The target is glycerol-3-phosphate cytidylyltransferase from Roseobacteraceae.

Target sequence: MSSRIVLTYGSFDLFHQGHARLLQRLSMMGSELIVGCSTDAYNERMGVPAVTSYAQRRLTLESCRFVSRVIAEQDMEQKYTDIINYNISVFAMGDEWKGQFDHLEDITQVVYVPRDEMIGQRRPFHAMPQTKLRAVAAG

Starting nanobody, numbered sequentially along the chain: QVQLVESGGGLVQAGGSLRLSCAASGFEDSDRSNAWYRQAPGKEREWVAAIIALPGEIKYADSVKGRFTISRDNAKNTVYLQMNSLKPEDTAVYYCYVVGFYRYWGQGTQVTVSA

Here is the predicted structure of the unmutated complex.
């Protein structure tokens, strides 16, 4: 088996070119990219209702050539189970989450993807706005 | 360093108009989508209007269609919400929301519509 399955999660609400570039980068880490797309109910429970419906966000992701499969994100705790059930080789999240998924390292490779390539020697936390990280993580 | 500065809130009589502004700084490119959310006392936060960069679509919540207009001035890095025909049920704290690589919230600006 030469399959390397990459998994990431997000709402992908308010979609833009940066989301597409992230998905492209993630797809290059393996043979398949699975995206966990947050459901509308999940977003409401987290206090930030999505502008576009889950159905539309899923269709946008399924239309992206970098995405192999879309699954629903319904629960904060599902990531461990999904990694096992889908045989995930790489769990990747944006670097605003750095450190928060390190507990998954015993069952998969955990990767935090840098925000951009425009800063010379990149350090995720130097390039990431601190106020933004706190607000998003809380929601 | 990214900053969002909201302005334009205040007290207005029903039927009146306000224009909210959200000036953004510290962003290095235009790969962003924009939204306005609001939260009324005792209610959950809800989106009001959005500019979705891909495919370049503007959306409005049903409760504000025909009355509110979202727009963006890229030269000024500013997003506007023109609110016309205001009703008491539009009373809320209005939040600027920007999605780039990260998600950013403004501090909120109060809009109060008196009968």
């Amino acid at each position: 088996m030469s399959s390397r399955i990459v998994l990431t999660y997000g709402s992908f609400d308010l979609f833009h070119q940066g989301h597409a570039r992230l998905l492209q980068r993630l797809s290059m880490m393996g043979s398949e990219l699975i995206v966990g797309c947050s459901t509308d109910a999940y977003n409401e429970r987290m206090g930030v209702p999505a502008v576009t419906s889950y159905a539309q966000r899923r269709l946008t992701l399924e239309s992206c050539r970098f995405v192999s499969r879309v699954i629903a994100e319904q629960d904060m705790e599902q990531k461990y189970t999904d990694i096992i059930n889908y045989n995930i080789s790489v769990f990747a999240m944006g670097d605003e989450w750095k450190g928060q998924f390190d507990h998954l390292e015993d069952i998969t490779q955990v990767v935090y993807v840098p925000r951009d390539e425009m800063i010379g020697q990149r350090r995720p936390f130097h390039a990431m706005p601190q106020t933004k990280l706190r607000a998003v993580a809380a929601g | 360093q990214v900053q969002l500065v909201e302005s334009g809130g205040g007290l207005v009589q029903a039927g009146g108009s306000l224009r909210l502004s959200c000036a953004a700084s510290g962003f290095e490119d235009s790969d962003r989508s924009n939204a306005w959310y609001r939260q009324a006392p005792g209610k959950e936060r809800e989106w009001v209007a959005a500019i979705i960069a891909l495919p370049g679509e503007i959306k409005y919540a049903d409760s504000v269609k025909g009355r509110f207009t979202i727009s963006r001035d890229n030269a000024k890095n500013t997003v506007y919400l023109q609110m016309n025909s205001l009703k008491p049920e539009d009373t809320a704290v209005y939040y600027c929301y920007v999605v780039g690589f990260y998600r950013y919230w403004g501090q909120g600006t109060q809009v109060t519509v008196s009968a």

All structures and binding outcomes here are computed predictions, with no experiment behind them.

## Round 1: CDR1 and CDR2

The takeaway for E28T with P55F was that predicted binding deteriorated sharply. Neither Glu28 nor Pro55 of the binder had steadily touched the target, yet the variant could not be placed reliably. Losing proline's rigidity may have mattered, but the contacts offered no explanation.

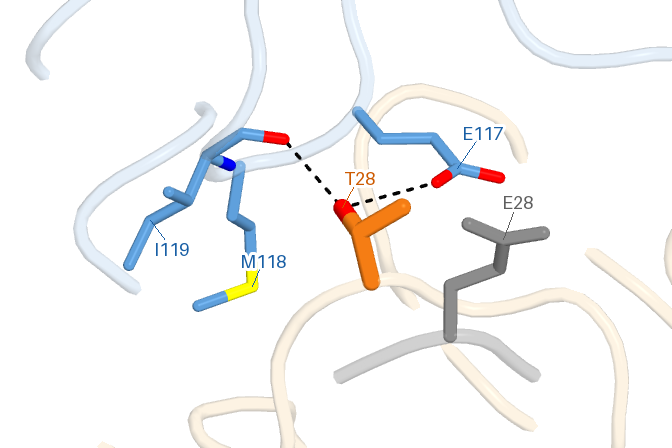
E28T with target Glu117, Met118 and Ile119, showing the old side chain in gray, the new in orange and target residues in blue. Here and below, any dashes link polar atoms that lie close in one sampled model; the text follows the consensus of the predictions, so the two can differ.

## Round 2: Positions 29 and 54

D29S with L54Y was expected to weaken binding greatly. Binder Asp29 had no lasting contact, whereas Leu54 paired its backbone with target Phe15 and lay against Phe15, His16 and Gln17. No convincing complex emerged, and neither change could be blamed alone.

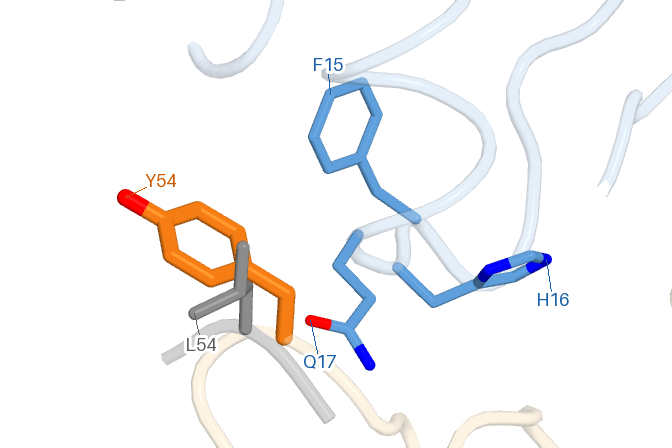
L54Y with target Phe15, His16 and Gln17.

## Round 3: Around target Leu14

Set against the working design, the R32T, A35F, I51L variant was far inferior in predicted binding. Binder Arg32 had only grazed target His16, as Ala35 and Ile51 had target Leu14. The variant found no dependable fit, perhaps because phenylalanine needed more room than alanine left.

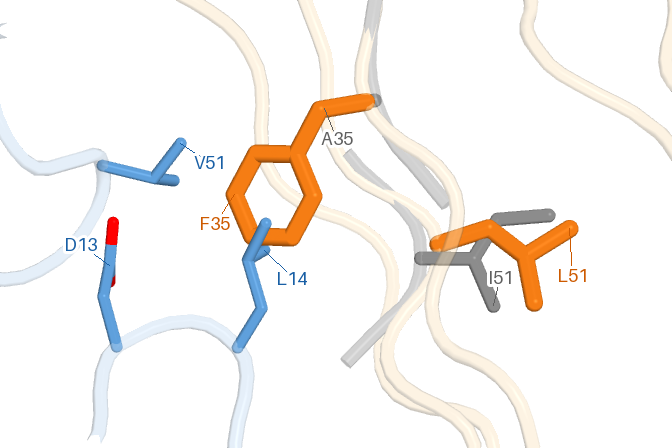
A35F and I51L laid onto the earlier pose, with target Asp13, Leu14 and Val51.

## Round 4: Along the target backbone

Following S33Q, L54M and G100Q, the modelled complex was much less stable, and its arrangement uncertain. Binder Ser33 had hydrogen-bonded to the backbone of target Leu14 and Phe15, while the Leu54 and Gly100 backbones held target Phe15 and His16, respectively. Long glutamines may have crowded this close approach.

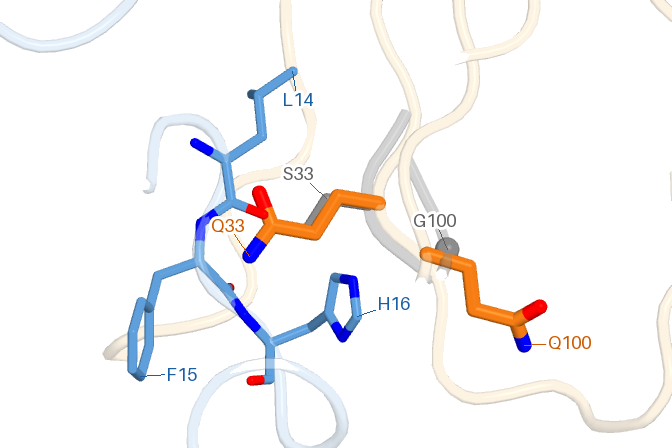
S33Q and G100Q laid onto the earlier pose, with target Leu14, Phe15 and His16.

## Round 5: CDR2 and CDR3

For L54Y, V99I and R103N, the verdict was a steep fall in predicted binding. Besides replacing binder Leu54, this enlarged Val99, which had rested on target Leu14, and removed Arg103, which had no steady partner. Without a trustworthy pose, the cause stayed open.

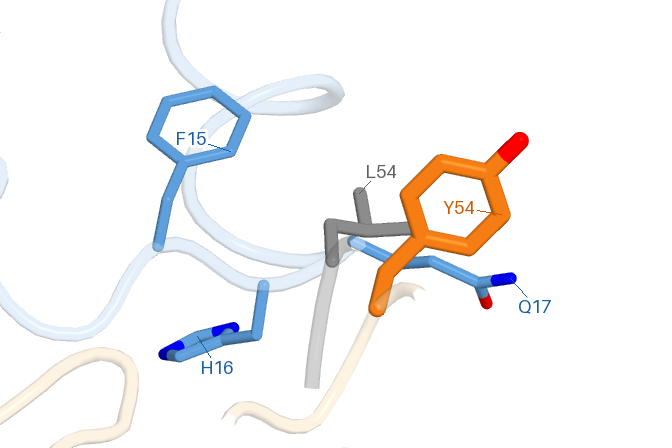
L54Y laid onto the earlier pose, with target Phe15, His16 and Gln17.

## Round 6: Positions 53, 54 and 103

A53P, L54F and R103E were expected to weaken binding severely, and gave no reliable complex. Binder Ala53 and Leu54 had both made backbone hydrogen bonds with target Phe15. Proline lacks an amide hydrogen and restricts the chain, so it may have disturbed that pairing.

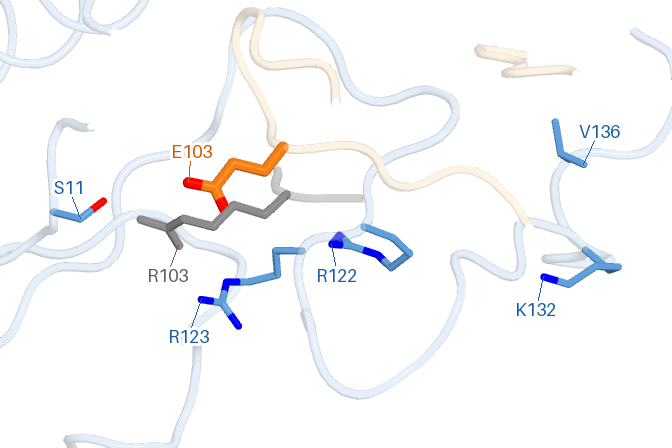
R103E with target Ser11, Arg122, Arg123 and Lys132.

## Round 7: Threonines in CDR1

Compared with the working design, the E28T, N34T variant was predicted to bind far worse. Binder Glu28 had no regular partner and Asn34 only brushed target Leu14, so the contacts did not explain why a clear pose was lost.

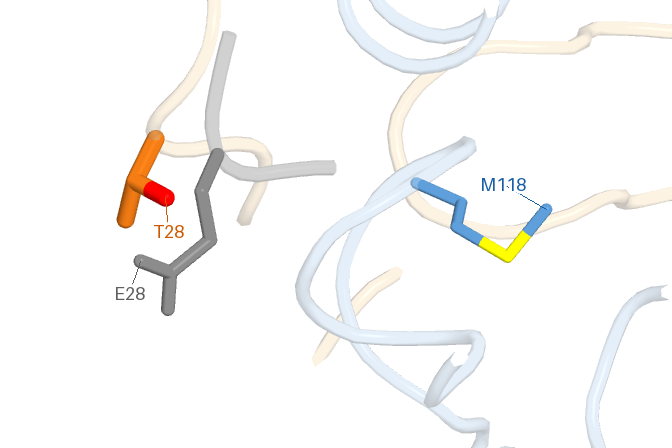
E28T with target Met118.

## Round 8: Hydrophobic side chains

After I52L and F101G, the computed complex was far less stable, with no well-defined arrangement. Binder Ile52 had leaned on target Leu14, and Phe101 on target Pro114 and Arg115. Reshaping one side chain while deleting the other plausibly cost packing. The starting nanobody remained the working design.

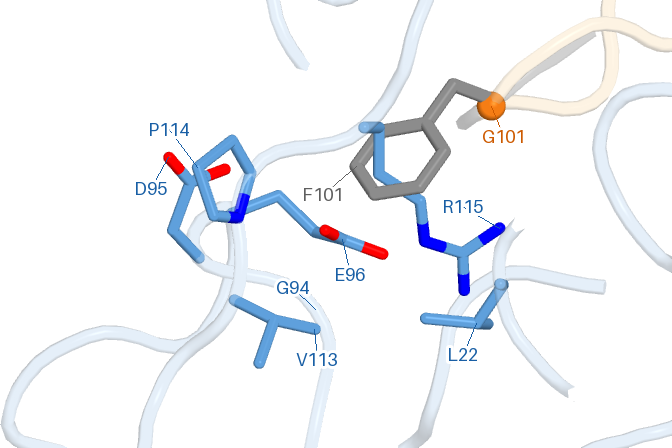
F101G with target Leu22, Val113, Pro114 and Arg115.

## Round 9: Positions 28 and 100

The takeaway for E28T with G100S was that predicted binding improved greatly. Binder Thr28 now lay against target Glu117, and Ser100 kept glycine's backbone hydrogen bond to target His16. The pose shifted, bringing binder Ala35 onto target Leu14 and binder Arg103 into a salt bridge with target Glu96.

Removing a negative charge near Glu117 may have helped, and serine may have steadied CDR3, but neither change was tested alone, and E28T had already appeared in poor variants. Both entered the working design.

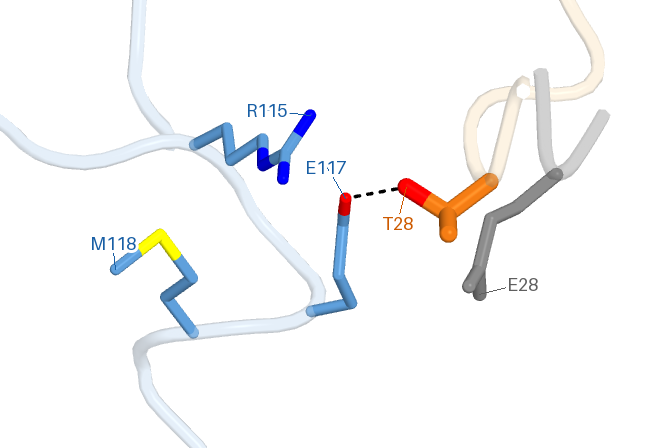
E28T with target Arg115, Glu117 and Met118.

## Round 10: Positions 59, 99 and 104

K59R, V99P and Y104D were expected to weaken binding greatly. Binder Asp104 gained a salt bridge to target Arg115, and Pro99 kept valine's contacts. However, the pose shifted, and binder residues 59 and 47 lost their hydrogen bonds to the backbone of target Val51 and Ala50, respectively. The new charge pair apparently could not compensate.

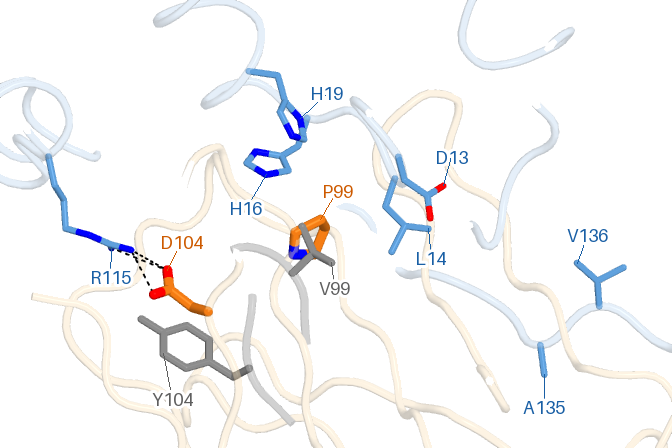
V99P and Y104D with target Leu14, His16 and Arg115.

## Round 11: Positions 31 and 102

Against the working design, the D31W, Y102N variant came out far inferior in modelled binding. Binder Asp31 had formed a salt bridge with target Arg21, and Tyr102 had hydrogen-bonded to target Asp95 while covering Glu96 and Arg115. Tryptophan lacks the charge and asparagine the reach, which may explain why no credible pose remained.

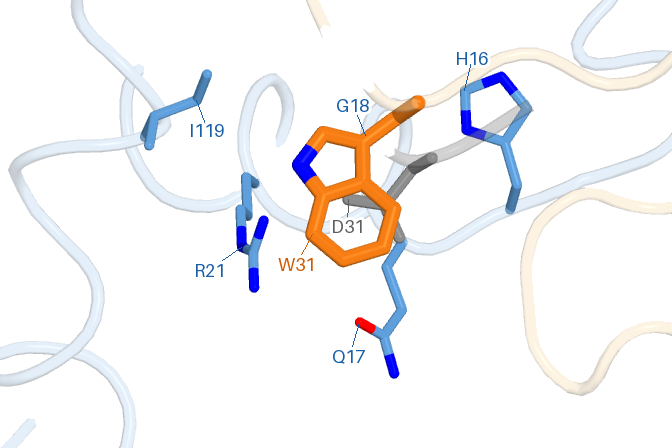
D31W with target His16, Gln17 and Arg21.

## Round 12: Positions 53, 56 and 101

Following A53T, G56D and F101G, the predicted complex was much less stable. Binder Thr53 lost alanine's backbone pairing with target Phe15, and Ser33 also let go of that backbone, suggesting that a branched side chain fitted poorly at 53. Binder Gly101 traded ring packing for a backbone bond to target Arg115, while Asp56 made no steady contact.

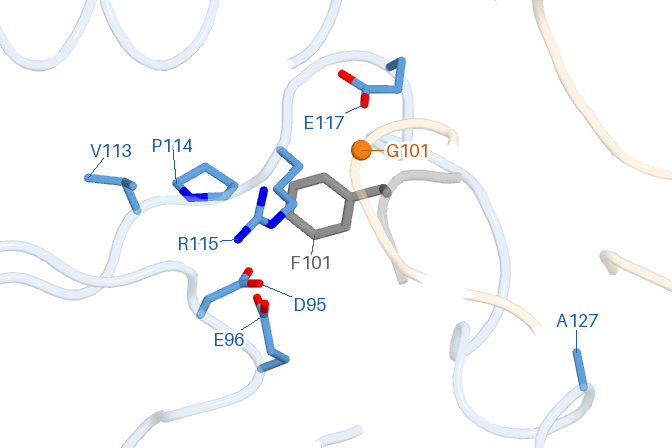
F101G with target Pro114, Arg115 and Glu117.

## Round 13: Positions 54 and 101

For L54Y with F101G, the upshot was that predicted binding held about steady. Binder Tyr54 retained the backbone pairing with target Phe15. In a shifted pose, the binder's Gly101 backbone bonded to target His16 in place of Val99 and Ser100, and Tyr102 bonded to the target's Arg115 backbone. Gains seemed to balance losses, and the working design was kept.

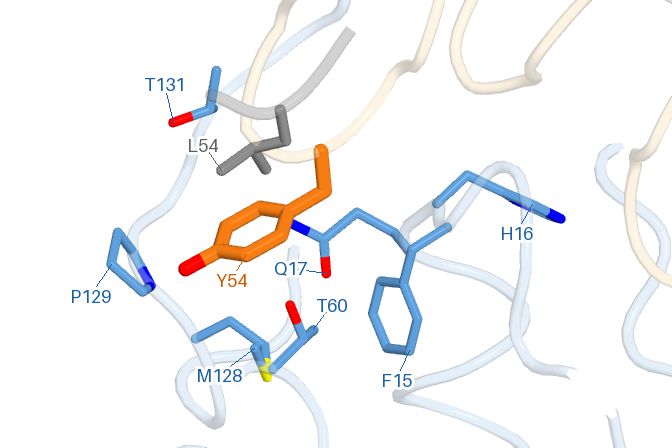
L54Y with target Phe15, His16, Gln17 and Thr60.

## Round 14: Positions 52 and 102

I52M with Y102R was expected to weaken binding drastically, leaving no dependable pose. Binder Ile52 had nestled against target Leu14 and Phe15, where flexible methionine might fit less snugly. Binder Tyr102 had touched target Arg115 as well as Asp95 and Glu96, so arginine may have met repulsion along with attraction.

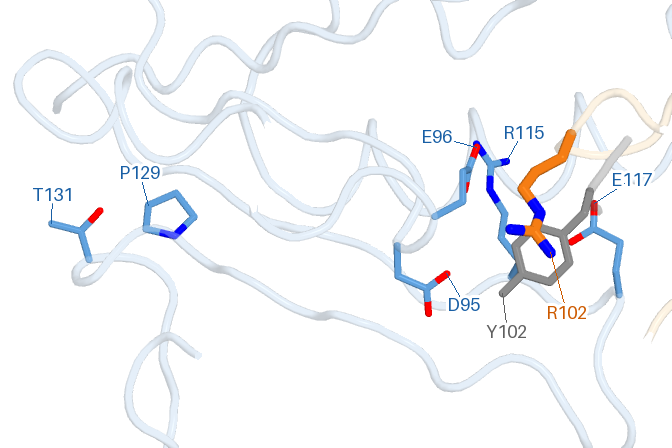
Y102R with target Asp95, Glu96 and Arg115.

## Round 15: CDR3 aromatics

Set beside the working design, the Y97H, F101M, Y104R variant was inferior in predicted binding. Binder His97 scarcely reached target Leu14, which tyrosine had covered, and Met101 met target Asp116 and Ile119 instead of Pro114 and Arg115. Binder Arg104 found no steady partner, and Tyr102 lost its hydrogen bond to target Asp95. The original rings may have helped seat CDR3.

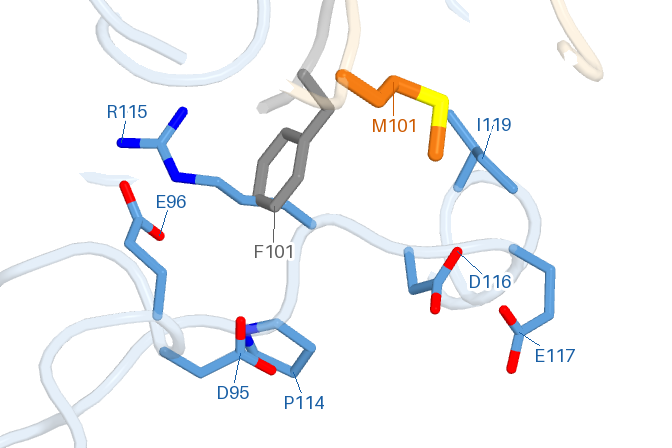
F101M with target Pro114, Arg115, Asp116 and Ile119.

## Round 16: Positions 54, 101 and 103

After L54F, F101G and R103Q, the modelled complex was far less stable. Binder Phe54 still paired with target Phe15, and Gly101 bonded to target His16, much as in round 13. Here, though, neutral Gln103 gave up the salt bridge to target Glu96, and binder Asp31 lost its own to target Arg21, suggesting that these charge pairs mattered.

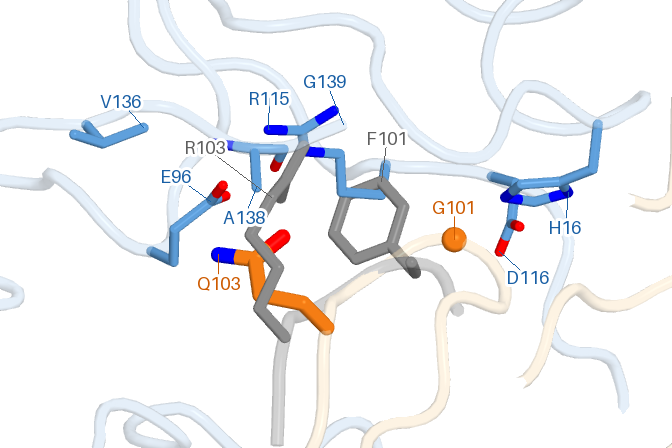
R103Q and F101G with target His16, Glu96, Arg115 and Ala138.

## Round 17: Positions 32, 56 and 99

The takeaway for R32Y, G56D and V99S was that predicted binding improved. Binder Ser99 preserved valine's packing against target Leu14 and backbone bond to His16. Binder Tyr32, like arginine, only skimmed target His16, and Asp56 had no steady partner. Elsewhere, the binder's framework Tyr37 gained packing with target Pro49, while Asp31 slipped off target His16. These small differences did not clearly explain the gain. All three changes were carried forward.

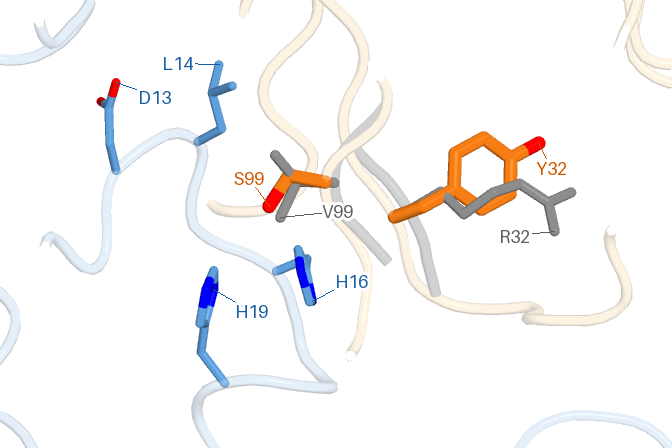
V99S and R32Y with target Asp13, Leu14, His16 and His19.

## Round 18: Positions 29, 31 and 99

D29V, D31N and S99N were expected to weaken binding greatly. In the working design, Asp29 and Asp31 formed salt bridges with target Arg115 and Arg21, respectively. Both vanished, and the binder adopted a different pose. New hydrogen bonds, from Asn31 to target Gln17 and from Asn99 to the target's Asp13 backbone, apparently fell short of replacing them.

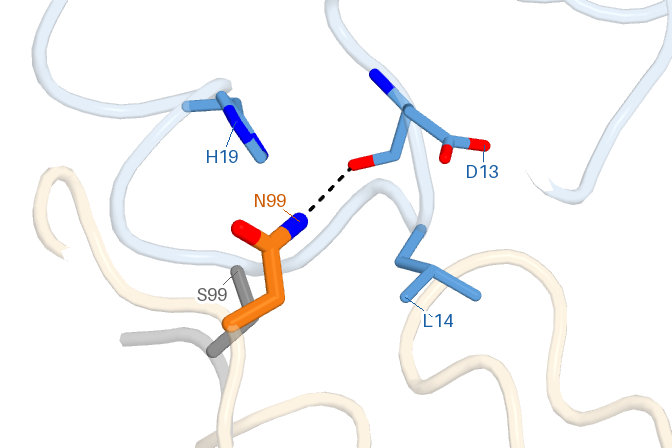
S99N with target Asp13, Leu14 and His19, the old binder laid onto the new pose.

## What the predictions favored

The best design came from round 17. It carried E28T, R32Y, G56D, V99S and G100S, and was predicted to bind far better than the start, with a confidently modelled interface.

Final sequence: QVQLVESGGGLVQAGGSLRLSCAASGFTDSDYSNAWYRQAPGKEREWVAAIIALPDEIKYADSVKGRFTISRDNAKNTVYLQMNSLKPEDTAVYYCYVSSFYRYWGQGTQVTVSA

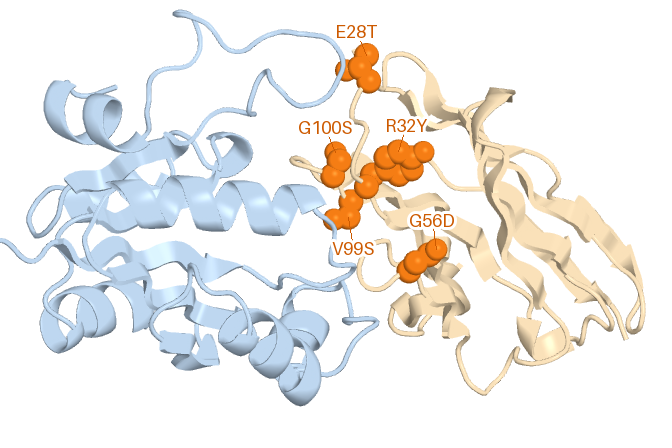
The final complex, with the target pale blue, the binder pale orange and side chains that differ from the start as orange spheres.

The predictions favored a close fit around the target's Leu14, Phe15 and His16. Binder Ser33 and the backbones at 53, 54, 99 and 100 supplied hydrogen bonds, while Ala35, Ile52 and Tyr97 surrounded the leucine. The best combination had small side chains at 33, 35, 53, 99 and 100, and neutral threonine at 28. The binder's aromatic Tyr37, Trp47 and Trp105, with Ala50 and Lys59, held the target loop from Val48 to Val51.

They also favored matched charges: binder aspartates at 29 and 31 facing target Arg115 and Arg21, and arginine at 103 facing target Glu96, with Tyr102 reaching target Asp95. Binder Leu54 and Phe101 provided packing, though tyrosine and glycine were tolerated there together.

The models argued against adding bulk at the small positions, neutralizing the salt bridges, or replacing Ile52 or Tyr102. Because every round combined changes, these preferences for individual positions remain inferences.